A tyrosine on a helical stretch of our target, a peptidylprolyl isomerase from Chlorophyta, was the landmark of this binding site. Around it lay a loop rich in leucine, glycine and proline, and strands bearing aromatic rings and an aspartate. The binder was a nanobody of 112 residues.

Here is the target: MAPAPLVDITLLVAGNGKYYPKDGETVAVHYIMRRQDGTIIDNSYERAKPFTFGVSLGDVLPGWNEVVKQMSVGDKAECVLPPNLMYSAKGLPGLIEPNMNIHLEVELVSIQTSADTDQGNDKRRRNR

And here is the starting nanobody: EVQLVESGGGLVQAGGSLRLSCVASGIKNLKLWMAWYRQPPGNERDWVATILLESKVYADSVKGRFTVSRDNAKNTLYLQMNSLEPEDTATYYCWDIRYEIWGQGTLVTVSS

Backbone model:
Amino acid sequence: MAPAPLVDITLLVAGNGKYYPKDGETVAVHYIMRRQDGTIIDNSYERAKPFTFGVSLGDVLPGWNEVVKQMSVGDKAECVLPPNLMYSAKGLPGLIEPNMNIHLEVELVSIQTSADTDQGNDKRRRNR
Amino acid sequence: EVQLVESGGGLVQAGGSLRLSCVASGIKNLKLWMAWYRQPPGNERDWVATILLESKVYADSVKGRFTVSRDNAKNTLYLQMNSLEPEDTATYYCWDIRYEIWGQGTLVTVSS
């Protein structure tokens, strides 16, 4: 029995519904991160380059992993990430106050593997 | 063991530039959510700059003069300090939110 997800997402745009990131895979995302009042903290679309990270490899705060693992390639979703999955009681000086929920809009652009040869970004998912 | 090591401090004339480095060791393939602080002689630590993913924010006193950046392949955070003033004299520290650790600090002295 799979555990319930720690974060609920709301799907804004449906992707392929087929290829979902697994632990250890590298994903590329576009995102808009906002404070609770709606002000933008960071927006990857302004840079025209996706943000890449390894899923569950300690590359990012836990909330990111919880969200992308529920998304297929091409999905765009929004969610509210609680402080215990993000910046906690500590916050991030100058940007994020203590105990702030983070509002995230995220697009899963691609899933990449470390294997190069002839494989598409999604081949590892089929193997479990 | 997770460690942060600052370097690049030294004596510089007012108007000069320095680039500080903060190397994170003991952690593999880690992307850093980090901040720079400084402690002027006889004073408390003051926040200087924060980097979150690609966003950067600066204390008003250094805005326009200091730039934070990082090299993820080297697990290194940089602080480029331009147009230095005597008031920038301090021991500079990096700090990592995920591990709540400080480096040993690197002394910057700006002479008039």

Every structure and every effect I describe was predicted by computer, and none was measured. Numbering runs sequentially along each chain, without an antibody scheme. Each step was compared with the best design up to that point, which I'll call the parent sequence.

We began in CDR2 with L53I, and the variant's affinity was estimated to be higher than that of the parent sequence. Leucine had touched the target's Tyr31, Phe51 and Trp64, while isoleucine kept only Tyr31 and Phe51. A lost contact hardly explains a gain, though branching nearer the backbone may have fitted this aromatic patch more comfortably.

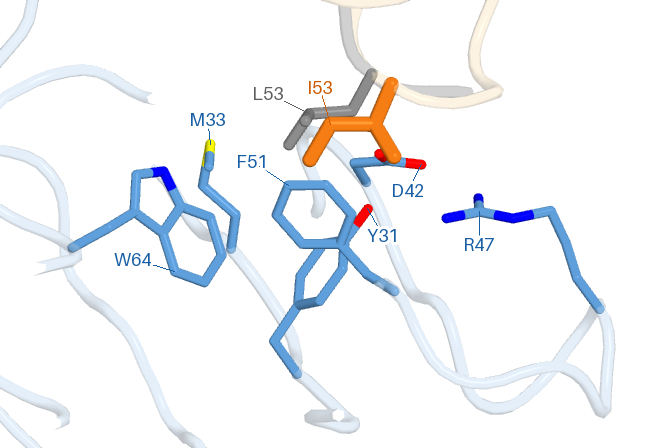
L53I, with the old side chain in gray, the new one in orange, and target residues including Tyr31, Phe51 and Trp64 in blue. These views use one predicted model apiece and draw its polar contacts as dashes; the text counts only contacts that most of the models share.

With Ile53 carried forward, the next step was K28R/E54G. Provided both mutations were present, the binder's hold was predicted to tighten. In CDR1, Lys28 had only grazed the target's Leu57 and Asp59, whereas arginine rested against Leu57 and formed a salt bridge with Asp59. In CDR2, Glu54 had leaned on target Arg47, and glycine instead made a backbone hydrogen bond to target Asp42. Binder Asn29 also met target Asp59, binder Leu52 met our landmark Tyr87, and binder Ser55 bonded to the backbone of target Ile41. Arginine's reach or glycine's flexibility could have helped, but we cannot divide the credit. Both mutations were kept.

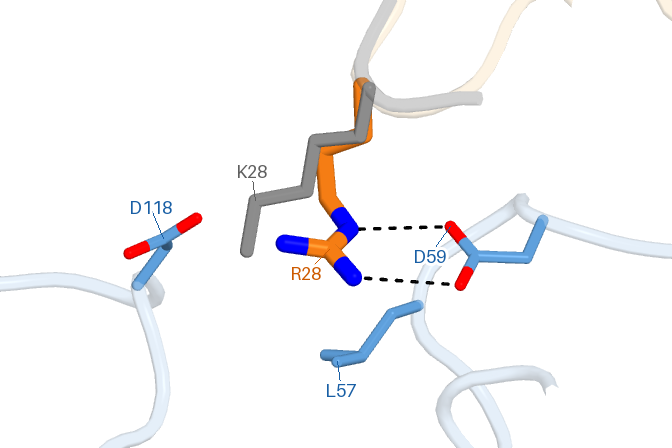
K28R beside target Leu57, Asp59 and Asp118.

Swapped into the parent sequence, the CDR2 mutation L52Y impaired predicted binding. Leucine had nestled among the target's Met33, Asp42, Tyr87, Leu92 and Leu95. Tyrosine kept most of that company and hydrogen-bonded to Tyr87, but target Asp42 lost its bond to binder Gly54 and its packing with binder Ser55. The larger ring perhaps disturbed its neighbours, and leucine stayed.

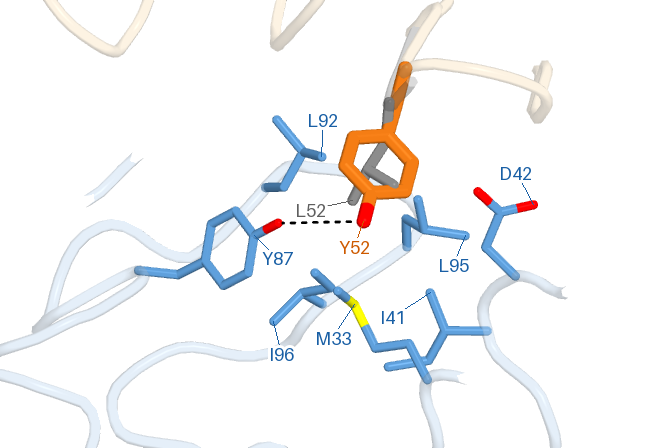
L52Y among target residues including Met33, Asp42, Tyr87 and Leu92.

In silico, the affinity of S55A, also in CDR2, was on par with the parent sequence. Serine had hydrogen-bonded to target Asp42 and the backbone of Ile41. Alanine could do neither, but it still touched Asp42 and added target Leu95. Interface hydrogen bonds replace bonds to water, so their net worth may have been small here. The mutation was not adopted.

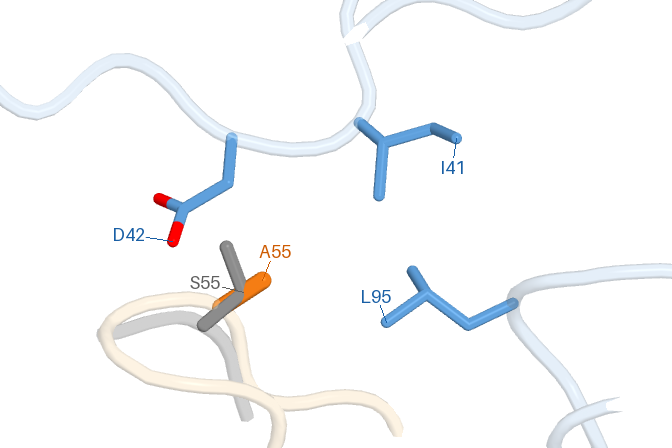
S55A with target Ile41, Asp42 and Leu95.

Then came V57A on the binder, and predicted binding went up. Both valine and alanine at this CDR2 position lay against the target's loop at Gly94 and Leu95, and binder Ser55 now reached Leu95 too. My inference is that a smaller side chain let CDR2 settle closer to that loop. Ala57 joined the parent sequence.

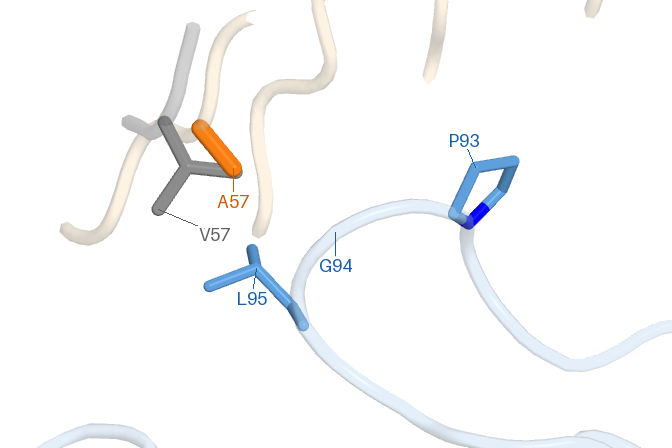
V57A beside target Pro93, Gly94 and Leu95.

The K31G/L52Y variant's affinity was estimated to be far lower than that of the parent sequence. In CDR1, glycine gave up Lys31's hydrogen bond to target Thr52. The binder's new Tyr52 bonded to target Tyr87 and touched Met33, but lost leucine's contacts with Asp42, Leu95 and Ile96. The whole nanobody shifted: its Trp33 traded target Val60 for Leu92, and its Gly54 let go of Asp42. This step alone could not apportion the blame, and neither mutation was kept.

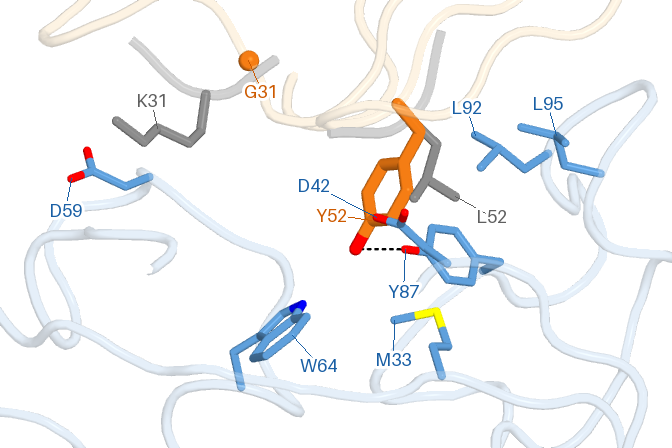
K31G/L52Y with target residues including Asp42, Asp59, Trp64 and Tyr87.

With L32Y present in CDR1, the binder's hold was expected to stay about the same. Leucine had made no lasting contact, while tyrosine reached target Phe51. Elsewhere, the salt bridge from binder Glu100 to target Lys90 disappeared. Those changes may have cancelled, or both may have mattered little. The parent sequence kept Leu32.

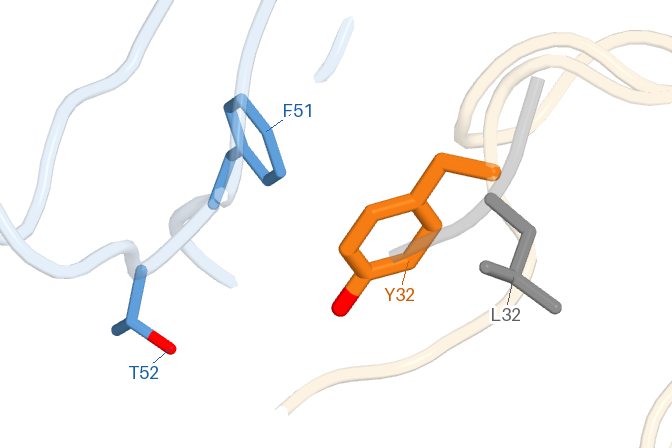
L32Y near target Phe51 and Thr52.

Tried again, now in the parent sequence carrying Ala57, S55A left modelled binding essentially unaltered. The hydrogen bonds to target Ile41 and Asp42 vanished, contact with Asp42 and Leu95 survived, and binder Leu52 picked up target Met33. The hydroxyl therefore looked dispensable in both backgrounds, although serine remained.

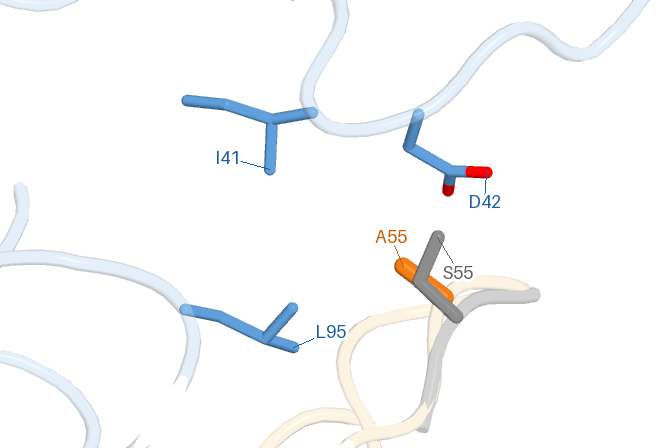
S55A alongside target Ile41, Asp42 and Leu95.

For K31G alone, computed affinity was level with the parent sequence. The hydrogen bond to target Thr52 went, as did the contact between binder Ile97 and target Leu92, while the binder's Arg28 and Thr50 gained contacts with target Asp59 and Leu95, respectively. This suggested that the large loss with K31G/L52Y came from the tyrosine or from the combination. Glycine was not carried forward.

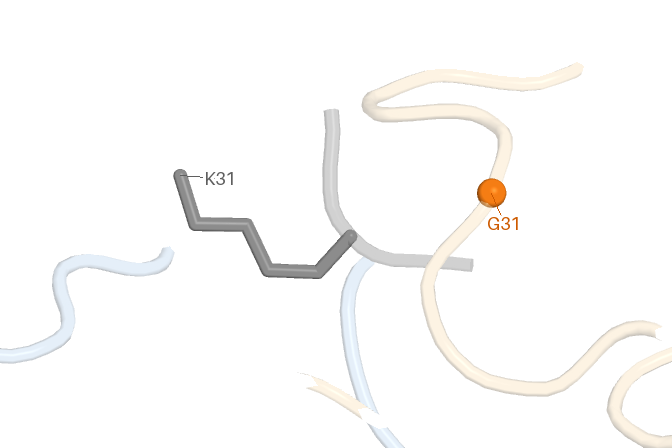
K31G, with the old binder laid onto the new pose and no target residue close enough to be drawn.

Next was S55Y on the binder, and predicted binding went sharply down. Tyrosine touched only target Leu95, abandoning serine's interactions with Ile41 and Asp42, and binder Leu52 came away from target Tyr87 and Ile96. Since alanine had shed the same hydrogen bonds harmlessly, bulk was the likelier problem. The mutation was discarded.

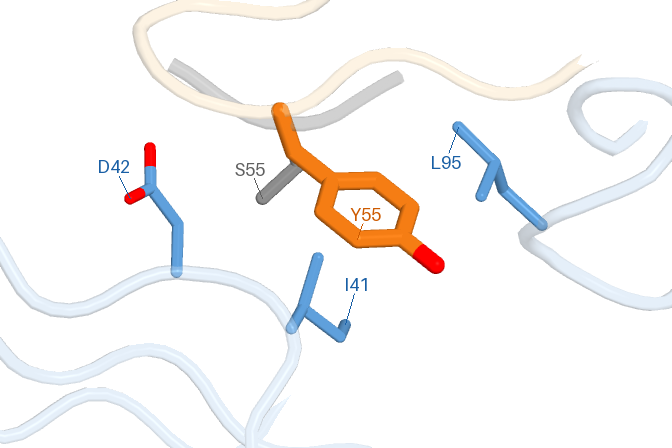
S55Y with target Ile41, Asp42 and Leu95.

The affinity of L30I/L52Y was estimated to be far below that of the parent sequence. Neither leucine nor isoleucine at CDR1 position 30 engaged the target consistently. Binder Tyr52 again hydrogen-bonded to target Tyr87, and it gained Met33 while losing Ile96. Its history made tyrosine the natural suspect, but an indirect effect of Ile30 could not be excluded. Both were dropped.

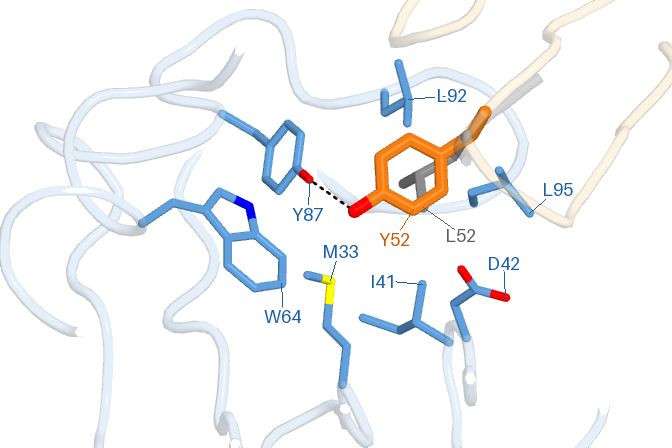
L52Y amid target residues including Met33, Trp64, Tyr87 and Leu95.

Provided L52H was present, the binder's hold was predicted to loosen. Histidine also hydrogen-bonded to target Tyr87 and reached Met33, but it lacked leucine's contacts with Asp42 and Ile96. In CDR3, binder Ile97 parted from target Leu92. A flat, polar ring seemed a poor match for this largely hydrophobic hollow, and leucine was retained.

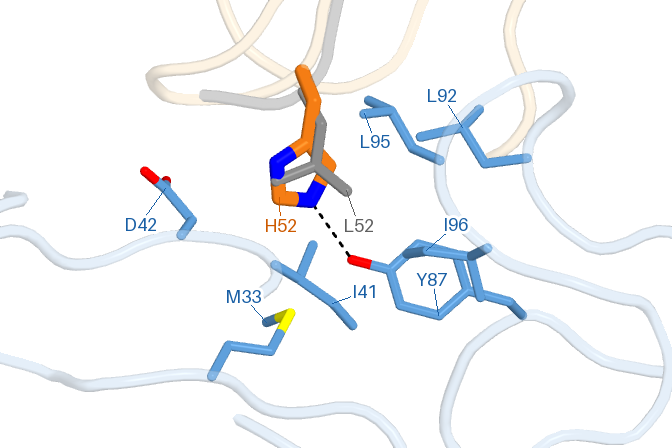
L52H with target residues including Met33, Tyr87, Leu92 and Ile96.

Placed in the parent sequence, L52F weakened computed binding. Phenylalanine kept most of leucine's partners, exchanging target Ile96 for Met33. Binder Trp95 gained target Lys90, while binder Ile97 lost target Leu92. Because this ring was nonpolar, shape looked a better explanation than polarity for the losses at this position. It was not kept.

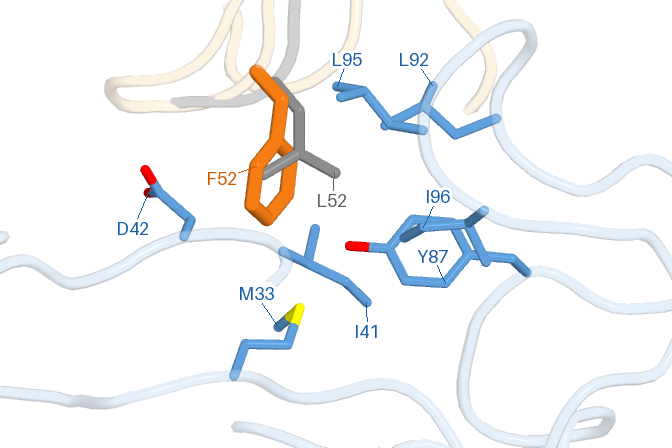
L52F among target residues including Met33, Asp42, Tyr87 and Ile96.

In silico, the S55I/E100S variant's affinity declined relative to the parent sequence. Binder Ile55 touched target Ile41, Asp42 and Leu95 without serine's hydrogen bonds. Nearby, binder Leu52 lost target Asp42 and Ile96, and binder Gly54 lost its bond to Asp42. In CDR3, Ser100 offered nothing in place of glutamate's salt bridge to target Lys90. Crowding, the missing charge or both could have been responsible, and the pair was set aside.

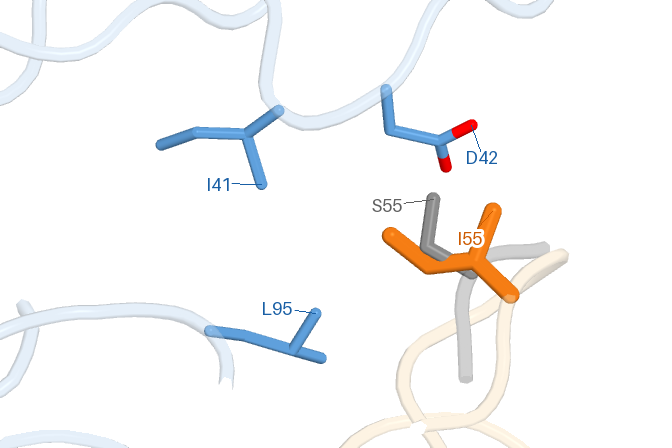
S55I beside target Ile41, Asp42 and Leu95.

With L52I on the binder, predicted binding was down. Of leucine's target partners, Asp42, Tyr87, Leu92, Leu95 and Ile96, isoleucine kept only Leu95, although binder Arg98 gained target Val60. These side chains are isomers, so leucine's fork, farther from the backbone, probably filled the hollow better. Leu52 stayed.

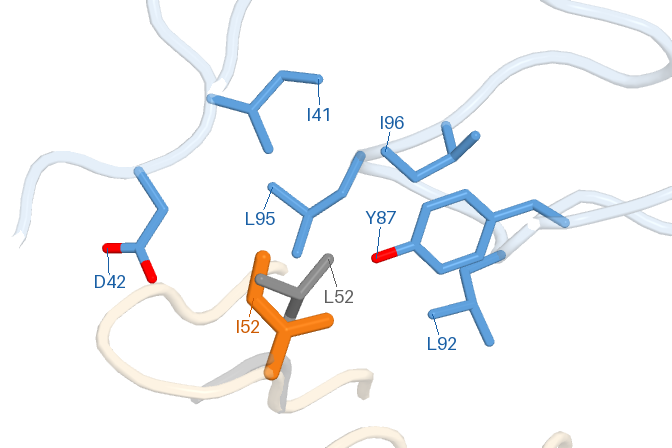
L52I with target residues including Asp42, Tyr87, Leu92 and Leu95.

The I53P variant's affinity was estimated to be much lower than that of the parent sequence. Proline retained target Phe51 but lost Tyr31, and the binder's neighbouring Leu52 lost target Tyr87 and Ile96. Binder Arg28 gained a contact with target Asp59. Proline's short, rigid ring may have both underfilled the aromatic patch and distorted CDR2. It was rejected.

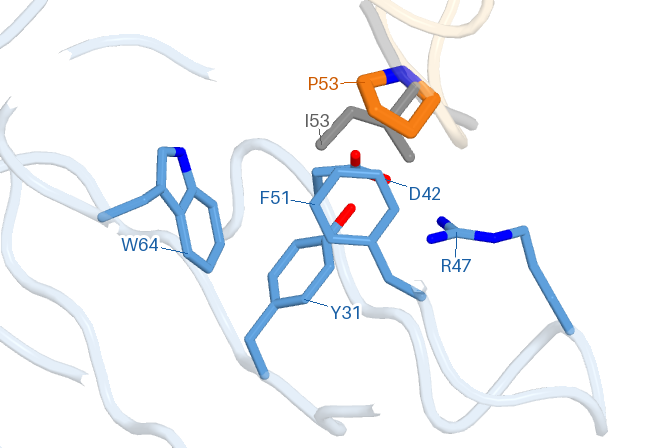
I53P near target residues including Tyr31, Phe51 and Trp64.

Once T50I was present, the binder's hold was expected to loosen greatly. At the start of CDR2, threonine had rested on target Leu92 and hydrogen-bonded to the backbone of Pro93. Isoleucine preserved only the Leu92 contact. Binder Trp33 also lost its hydrogen bond to target Tyr87, and binder Leu52 lost target Asp42 and Ile96. The small hydroxyl-bearing side chain plausibly held the target's loop in register, and it stayed.

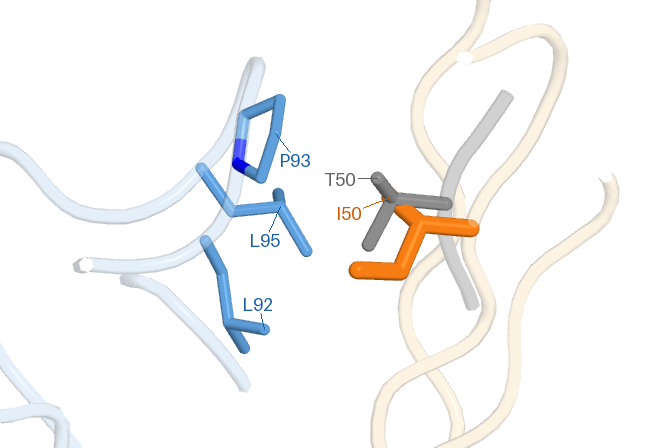
T50I beside target Leu92, Pro93 and Leu95.

The best design overall therefore carried K28R/L53I/E54G/V57A. It was predicted to bind far better than the starting nanobody, and its interface was modelled with confidence.

Here is its sequence: EVQLVESGGGLVQAGGSLRLSCVASGIRNLKLWMAWYRQPPGNERDWVATILIGSKAYADSVKGRFTVSRDNAKNTLYLQMNSLEPEDTATYYCWDIRYEIWGQGTLVTVSS

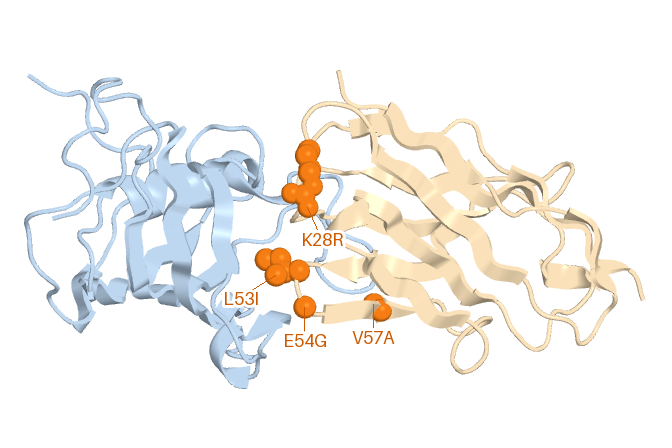
The whole final complex, with the target in pale blue, the binder in pale orange, and the side chains that differ from the start as orange spheres.

So what did this target want from a binder? The predictions favored a compact, closely fitted CDR2. That meant threonine at 50 to bond with the target's Pro93 backbone, leucine at 52 against Tyr87 and the hydrophobic loop, and isoleucine at 53 against Tyr31 and Phe51. Small residues followed: serine or alanine at 55 beside target Asp42, and alanine at 57 against Gly94 and Leu95. The binder's Gly54 and Arg28 were supported only as a pair, and Arg28's salt bridge did not persist in the final model.

Around that core, binder Trp33, Trp47 and Ile97 supplied hydrophobic contacts, and Arg98 and Tyr99 bonded to the target's backbone, though none was varied. Binder positions 31 and 32 tolerated the single mutations tried. The predictions argued against rings or isoleucine at 52, proline at 53, bulk at 55 and isoleucine at 50. Above all, they favored side chains whose shape left their neighbours' contacts intact, even over those that offered a new hydrogen bond.